The target was an LppA-like lipoprotein from an unclassified Microbacterium.

Target sequence: MSSVAVLALTGFTMMGCAVAERPTLEQAKTETEAVMQLIADEVPDGVVKVVTPDPTYLACGDDTYYATLRWGVTPGPEFDGEAFVDALPGRLGKDFVVAETVDIKSPAVALDHASGALLDVKVLEVDGGIVVDLLGLTPCGVGQPPTE

Starting minibinder: MSFWEKIKEYLKKKNKKINEEALEEFKKDLDKIDLKDFEAFLKILKKNEEKLGIDQKIVRELLNIRFYFEFKAKK

Computed backbone of the complex, before any changes:
């Protein structure tokens, strides 16, 4: 895709993106859950628990909304959280890009997905066990949020 | 640097003309909840998102700032 530089002596502007059709809220949620499952699939012997079965929706500001999805994935024995997050981007492929975020002093990685979903992966100790905490923010979707 | 100071610093970096009255209201809302309560935090963000211009990427970063301070004292 060629970028258009607007020259002072020419009036042409060709920077028009075709407006992509937005997903519905349910489509965006389902697609983001599939993306989260790709990450969960990388957890050895991982068992997924949906932490927020009724997710909070936030506004994108143009009558679209996004969901905040949170899963906990319990790994099998001898799980190395630091090695896991270090290797994860390379295992996930080119649709995932590492994003910058504040250094949280735990094994963690933030990822941007080509769909527009934002993913955060954190390795936590909860009640004496290890959990891979997955946060997914869906792309903006069209529709009315189920609650509030 | 405290949790609130980090949040305020980040939001002001994202919007140099941010509404100071809205920031004070946001602080008061945050002071009323347990930061370990993920859904309560999201509800406060939802309440304040329009006034503060909190978009999806800002929410991601605010959640990570929350996490940093929530787990920083856990050693």
């Amino acid at each position: 895709m060629s970028s258009v530089a607007v020259l002072a002596l020419t009036g042409f502007t060709m920077m028009g993106c075709a407006v992509a059709e937005r997903p519905t809220l349910e489509q965006a949620k389902t697609e983001t859950e599939a993306v989260m499952q790709l990450i969960a699939d990388e957890v050895p012997d991982g068992v997924v628990k949906v932490v927020t079965p009724d997710p909070t929706y936030l506004a994108c500001g143009d009558d679209t909304y996004y969901a905040t999805l949170r899963w906990g994935v319990t790994p099998g024995p001898e799980f190395d959280g630091e090695a896991f997050v270090d290797a994860l981007p390379g295992r996930l492929g080119k649709d995932f890009v590492v994003a910058e975020t504040v250094d949280i002093k735990s094994p963690a990685v933030a990822l941007d997905h080509a769909s527009g979903a934002l993913l955060d992966v954190k390795v936590l100790e909860v009640d004496g066990g290890i959990v891979v905490d997955l946060l997914g923010l869906t792309p903006c979707g069209v529709g009315q949020p189920p609650t509030e | 640097m405290s949790f609130w100071e980090k949040i305020k610093e980040y939001l002001k970096k994202k919007n140099k003309k941010i509404n100071e009255e809205a920031l004070e209201e946001f602080k008061k809302d945050l002071d009323k909840i347990d930061l370990k309560d993920f859904e309560a935090f999201l509800k406060i963000l939802k309440k304040n998102e329009e006034k503060l211009g909190i978009d999806q990427k800002i929410v991601r970063e605010l959640l990570n700032i929350r996490f940093y301070f929530e787990f920083k004292a856990k050693k």

All structures and outcomes here were computed, and none was confirmed by experiment.

The first step changed binder phenylalanine 38 to leucine, glutamine 56 to histidine and tyrosine 68 to isoleucine, for a predicted loss in affinity. Leu38 still touched target Arg70 but no longer Thr52 or Leu135. His56 kept only one of glutamine's hydrogen bonds to the target backbone, at Thr138, and Ile68 traded target Lys105 for Val102. The starting design remained the baseline.

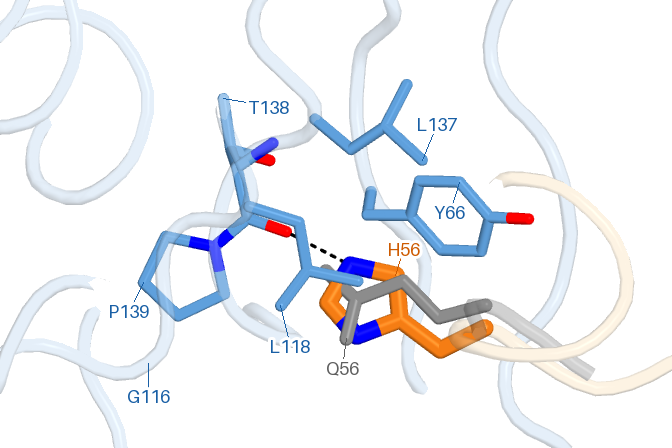
Glutamine 56 to histidine near target Tyr66, Leu118 and Thr138, with the old side chain gray, the new one orange and target residues blue. Only one of the repeated predictions is pictured each time, with dashes for its possible hydrogen bonds; the discussion ignores those that don't recur across predictions.

Computationally, the binder carrying glutamate 39 to alanine, glutamate 49 to glutamine and arginine 60 to threonine bound comparably to the baseline, which stayed. Ala39 lost the hydrogen bond to target Thr56, while Gln49 kept the one to the Ala59 backbone. Thr60 gave up salt bridges to target Asp112 and Asp120 and lay against Leu118 and Leu137, so those charge pairs appeared dispensable.

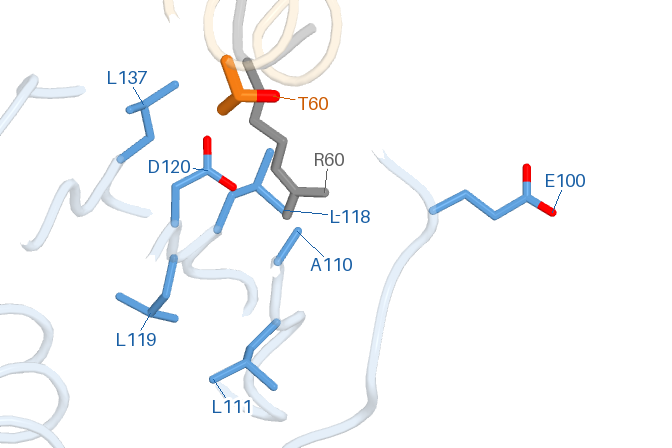
Arginine 60 to threonine near target Leu118, Asp120 and Leu137.

Following glutamate 39 to alanine, isoleucine 65 to valine and phenylalanine 67 to asparagine, the modelled complex was less stable. Val65 still met target Val102, but Asn67 exchanged packing against target Ile104, Lys122 and Leu124 for a hydrogen bond to Asp133. Since Ala39 had just been tolerated, the lost ring was the likeliest cause.

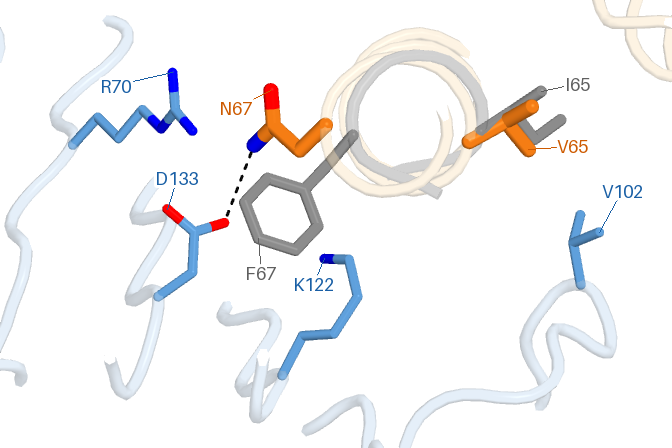
Phenylalanine 67 to asparagine and isoleucine 65 to valine near target Val102, Lys122 and Asp133, with the old binder overlaid on the new pose.

The predicted affinity conferred by tyrosine 10 to glutamine and lysine 72 to histidine exceeded the baseline's. Neither original residue had made lasting contact. Gln10 only grazed target Val102, whereas His72, near the end of the binder's fourth helix, hydrogen-bonded to target Ser106 and the backbone of Ile104 and Lys105. This new hold on a target loop plausibly explained the gain, and both substitutions entered the baseline.

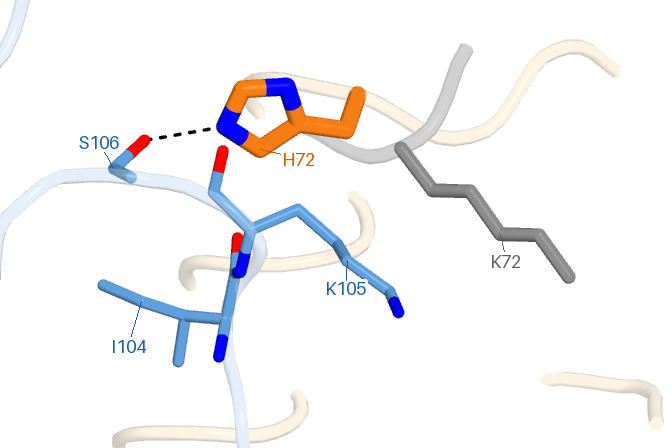
Lysine 72 to histidine beside target Ile104, Lys105 and Ser106.

Next came glutamine 56 to tryptophan and valine 59 to phenylalanine, which sharply lowered predicted affinity. Gln56 had fitted against target Tyr66 and Leu118 while bonding to the Thr138 backbone, and Val59 had rested on target Leu58. The variant could not be placed reliably, perhaps because two bulky rings crowded the start of the fourth helix.

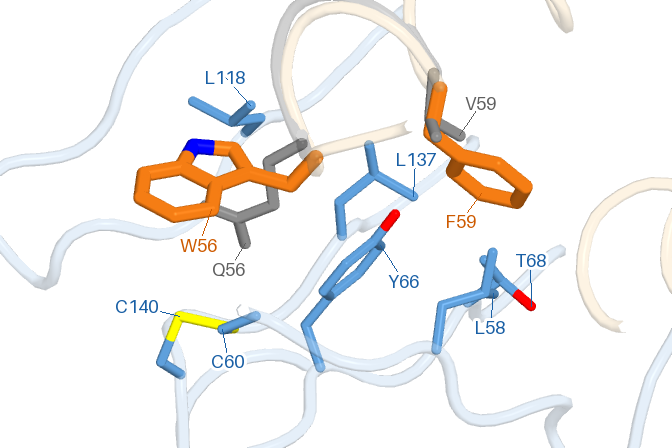
Glutamine 56 to tryptophan and valine 59 to phenylalanine near target Leu58, Tyr66 and Leu118.

Glutamate 49 to leucine with phenylalanine 67 to tyrosine neither helped nor hurt modelled binding, and was not kept. Leu49 retained contact with target Leu58 but could not bond to the Ala59 backbone. Tyr67 preserved the ring's packing and added hydrogen bonds to target Arg70 and Asp133. Either these changes mattered little or they cancelled.

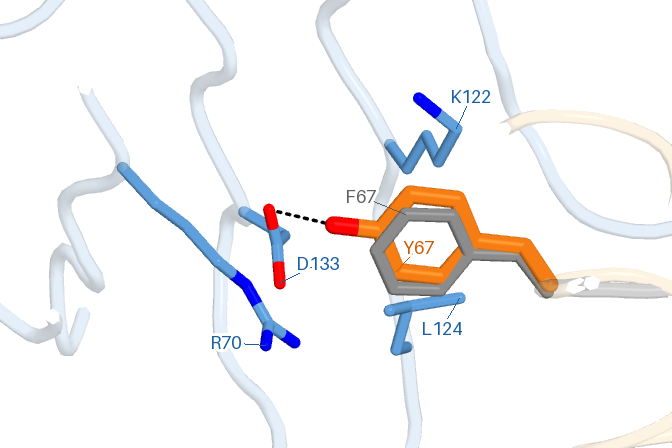
Phenylalanine 67 to tyrosine among target Arg70, Lys122, Leu124 and Asp133.

The variant with glutamate 39 to asparagine and asparagine 64 to phenylalanine showed a computed loss in affinity. Asn39 lost the bond to target Thr56. Phe64 reached target Ala108 and Ala110 but gave up hydrogen bonds to Thr101, Asp120 and Lys122, and binder Glu61 lost its own bonds nearby. Covering charged groups with a ring that could not bond to them was probably costly.

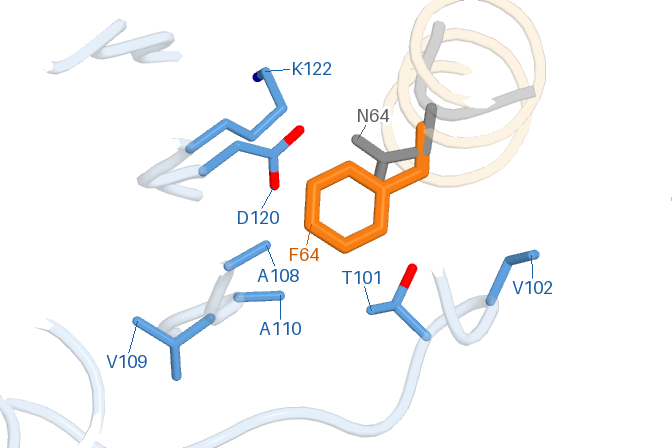
Asparagine 64 to phenylalanine near target Thr101, Asp120 and Lys122.

With glutamate 49 to aspartate and arginine 60 to lysine, the binder was predicted to bind much like the baseline, which was retained. The shorter Asp49 still bonded to the target's Ala59 backbone. Lys60 kept the salt bridge to target Asp120 but lost Asp112 and the Leu111 backbone, again suggesting that arginine's full network was optional.

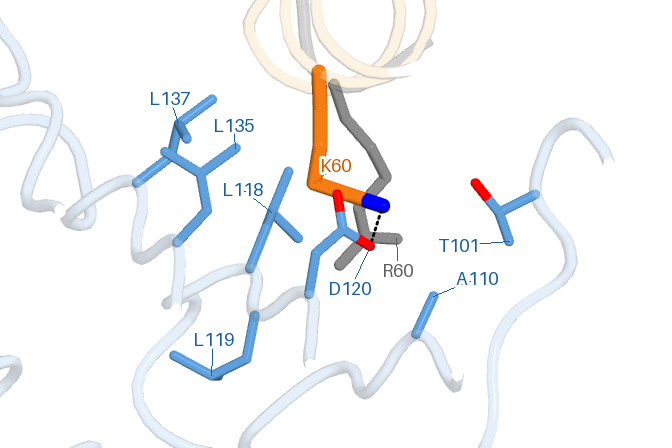
Arginine 60 to lysine near target Leu118 and Asp120.

After lysine 46 to arginine and isoleucine 65 to phenylalanine, the predicted complex was less stable. Arg46 stayed on target Leu58 but lacked the salt bridge lysine had made to Glu148 in the baseline. Phe65 found no partner beyond target Val102, and binder Glu61 lost its bonds to Thr101 and Val102. Either substitution could have been responsible.

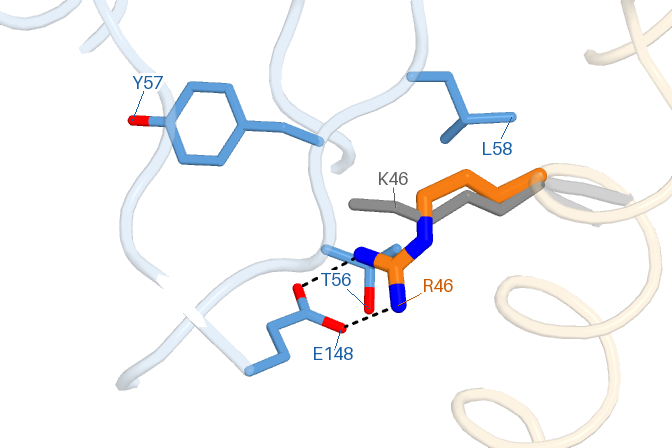
Lysine 46 to arginine near target Leu58 and Glu148.

The affinity expected from lysine 57 to leucine and leucine 63 to arginine trailed the baseline's by a wide margin, and no dependable binding position emerged. Lys57 had only brushed target Asp112 and Leu118, but Leu63 had sat on target Leu135. A long, charged side chain may have suited that hydrophobic spot poorly.

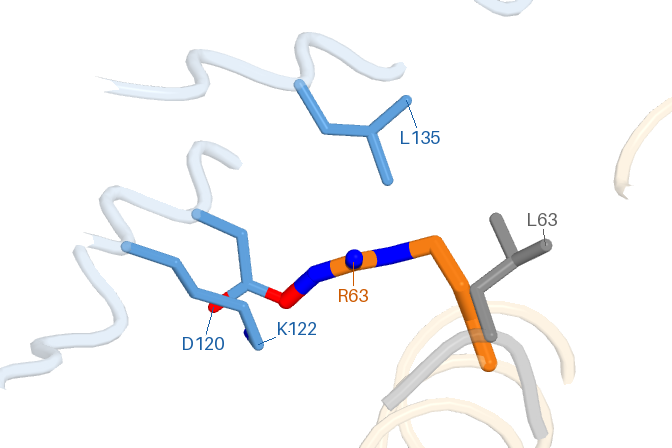
Leucine 63 to arginine near target Asp120, Lys122 and Leu135.

Another step combined glutamine 56 to leucine, arginine 60 to lysine and phenylalanine 67 to tyrosine, and predicted affinity fell steeply. Leu56 lay against target Tyr66, Leu118 and Leu137 but could not bond to the Thr138 backbone. Lys60 again paired with target Asp120, while Tyr67 this time missed Arg70 and Asp133. Those two substitutions had each appeared in neutral steps, so suspicion fell mainly on position 56.

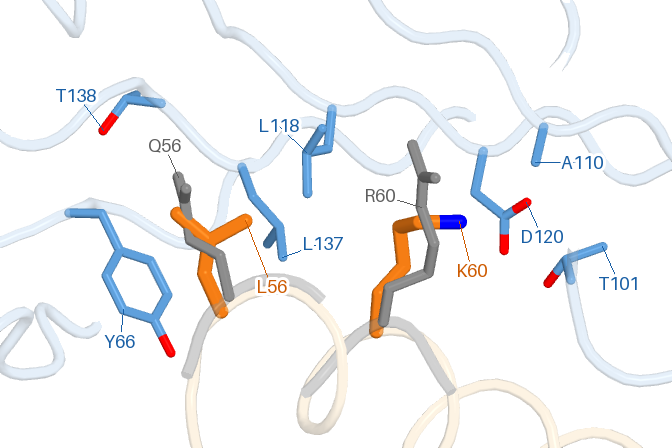
Arginine 60 to lysine and glutamine 56 to leucine near target Tyr66, Asp120 and Thr138.

Together, glutamate 61 to arginine, leucine 63 to phenylalanine and isoleucine 65 to glutamine badly hurt modelled binding. The binder sat differently. Arg61 left target Thr101 and Val102 for Asp112 and Asp120, formerly partners of binder Arg60. Phe63 lost target Leu135, and Gln65 bonded to Asp120 and the backbone of Glu100 and Val102. The new polar contacts apparently did not make up for the displacement.

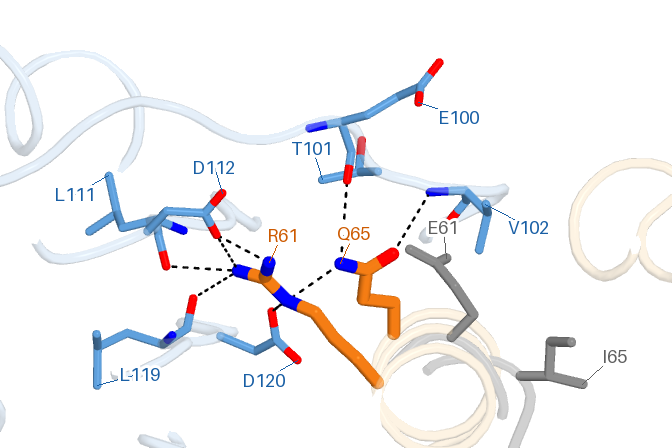
Glutamate 61 to arginine and isoleucine 65 to glutamine near target Val102, Asp112 and Asp120.

Isoleucine 54 to serine, glutamine 56 to alanine and glutamate 61 to aspartate brought a large predicted loss in affinity. Here too the binder moved: Ser54 and Ala56 held no lasting contacts, and Asp61 bonded to target Thr56, away from the Thr101 that glutamate had used. Removing the hydrogen-bonding side chain at binder position 56 may have released the helix.

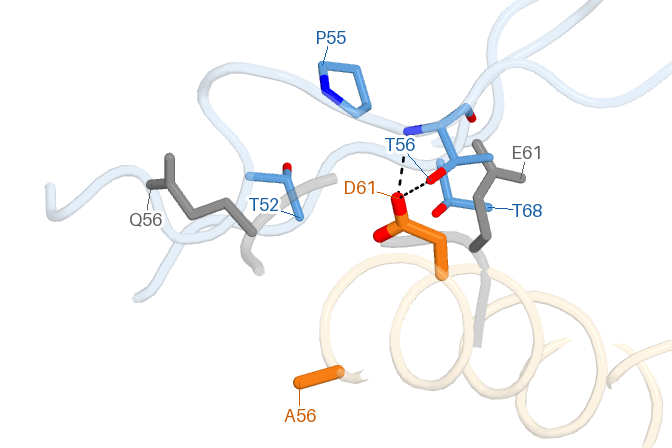
Glutamate 61 to aspartate and glutamine 56 to alanine near target Thr52, Thr56 and Thr68, with the old binder overlaid on the new pose.

In the model, the binder carrying valine 59 to threonine, glutamate 61 to lysine and phenylalanine 71 to leucine bound on a par with the baseline and did not replace it. Thr59, similar in size to valine, traded target Leu58 for a hydrogen bond to Tyr66. Leu71 kept target Leu124 but lost Val126. Lys61 gave up the bonds to target Thr101 and Val102, which suggested that they were not essential.

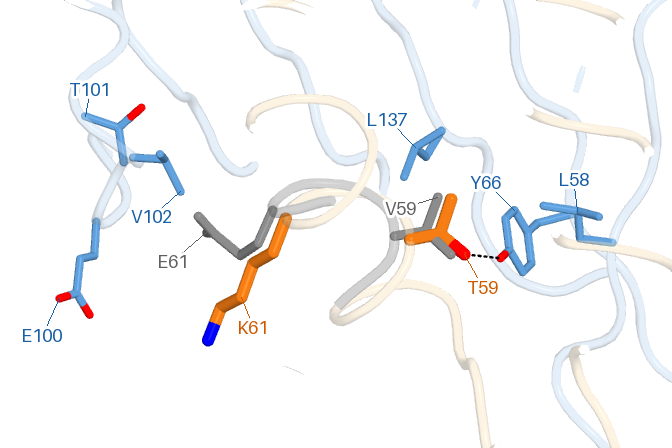
Valine 59 to threonine and glutamate 61 to lysine near target Leu58, Tyr66 and Val102.

Following glutamine 56 to arginine, asparagine 64 to serine and histidine 72 to tyrosine, the computed complex was more stable. Arg56 kept glutamine's contacts and added a hydrogen bond to the backbone of target Gly116. The small Ser64 still bonded to target Asp120 and Lys122. Tyr72 gave up histidine's loop bonds to lie against target Ser106 and Leu124 and bond to the Val123 backbone. Binder Lys57 also gained a salt bridge to target Asp112. No substitution could be credited alone, and all three joined the baseline.

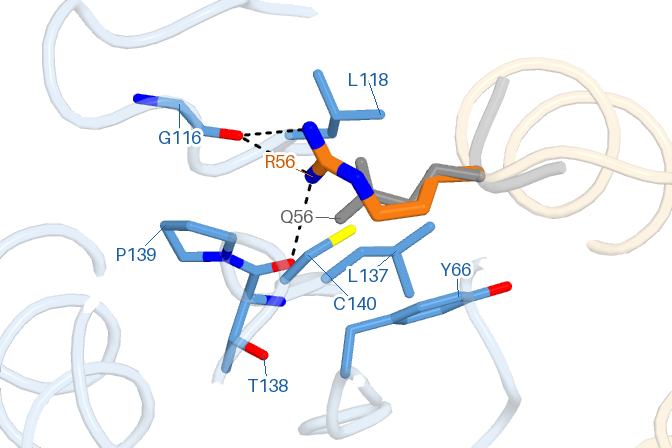
Glutamine 56 to arginine near target Tyr66, Gly116, Leu118 and Thr138.

The predicted affinity with glutamate 49 to glutamine, phenylalanine 67 to isoleucine and phenylalanine 71 to tyrosine roughly equalled that of the baseline, which stood. Gln49 kept the bond to the target's Ala59 backbone, and Tyr71 added target Val131 to Leu124 and Val126. Ile67 lost target Leu124 but held Lys122 and Asp133 and gained Arg70 and Leu135. Hydrophobic bulk thus seemed to matter more at 67 than the ring itself.

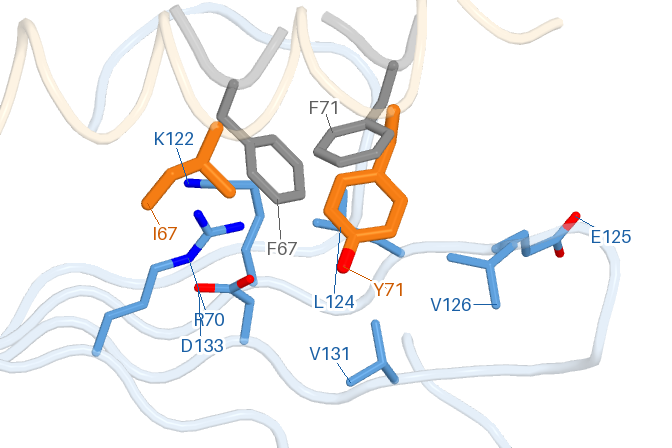
Phenylalanine 67 to isoleucine and phenylalanine 71 to tyrosine near target Lys122, Leu124 and Val126.

With serine 64 to arginine, isoleucine 65 to aspartate and phenylalanine 67 to asparagine, expected affinity was greatly lowered. Arg64 contacted more of the target than serine had, including a salt bridge to Asp120. However, Asp65 left target Val102 and Asn67 made no lasting contact. The loss of two hydrophobic side chains probably outweighed anything arginine added.

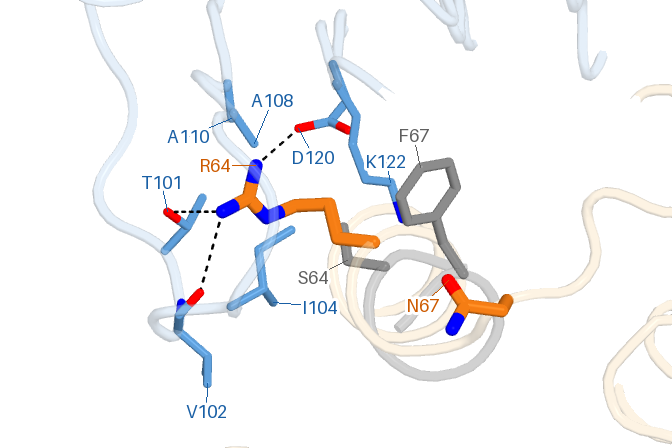
Serine 64 to arginine and phenylalanine 67 to asparagine near target Thr101, Asp120 and Lys122.

Aspartate 55 to serine with arginine 56 to lysine left predicted binding about the same and was not adopted. Ser55, in a binder loop, lost only a faint contact with target Tyr66. Lys56 reproduced arginine's packing and its bonds to the backbone of target Gly116 and Thr138, so either long, basic side chain seemed to serve.

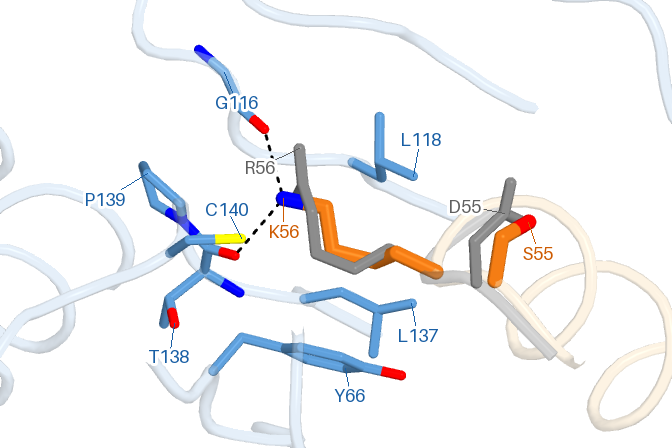
Arginine 56 to lysine and aspartate 55 to serine near target Tyr66, Gly116 and Thr138.

The best design carried tyrosine 10 to glutamine, glutamine 56 to arginine, asparagine 64 to serine and lysine 72 to tyrosine. It was predicted to bind far better than the start, through a confidently modelled interface.

Best design: MSFWEKIKEQLKKKNKKINEEALEEFKKDLDKIDLKDFEAFLKILKKNEEKLGIDRKIVRELLSIRFYFEFYAKK

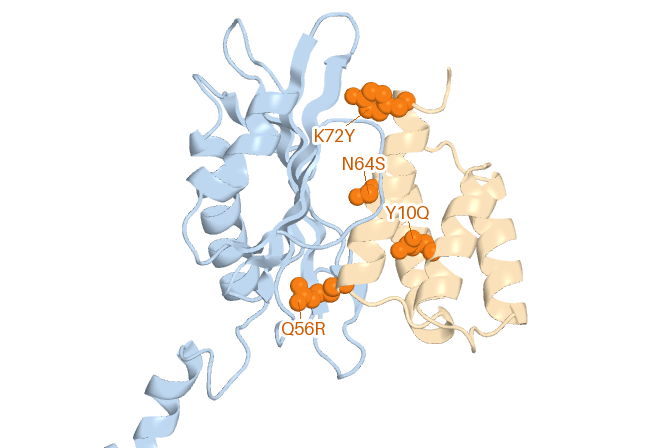
The final complex, with the target pale blue, the binder pale orange and side chains that differ from the start as orange spheres.

The predictions favored a binder whose fourth helix lay across the target's strands, supported by third-helix Phe38, Leu42 and Lys46 against target Thr52, Thr56, Leu58, Thr68 and Arg70. At binder position 56 they favored arginine or lysine, long enough to lie along target Tyr66 and Leu118 and donate hydrogen bonds to the backbone of Gly116 and Thr138. They also favored a small polar residue at 64 for target Asp120 and Lys122, leucine at 63 for Leu135, isoleucine at 65 for Val102, and sizeable hydrophobic residues at 67 and 71 around Leu124. At 72, a ring capable of hydrogen bonding appeared in both improvements. Positions 49 and 60 were permissive.

The choices to avoid, all inferred from combined substitutions, were alanine, leucine or rings at 56, a ring at 59, bulky residues at 64, asparagine at 67, and replacements at 63 or 65. Extra polar contacts did not rescue predicted binding when the hydrophobic core of this interface was given up.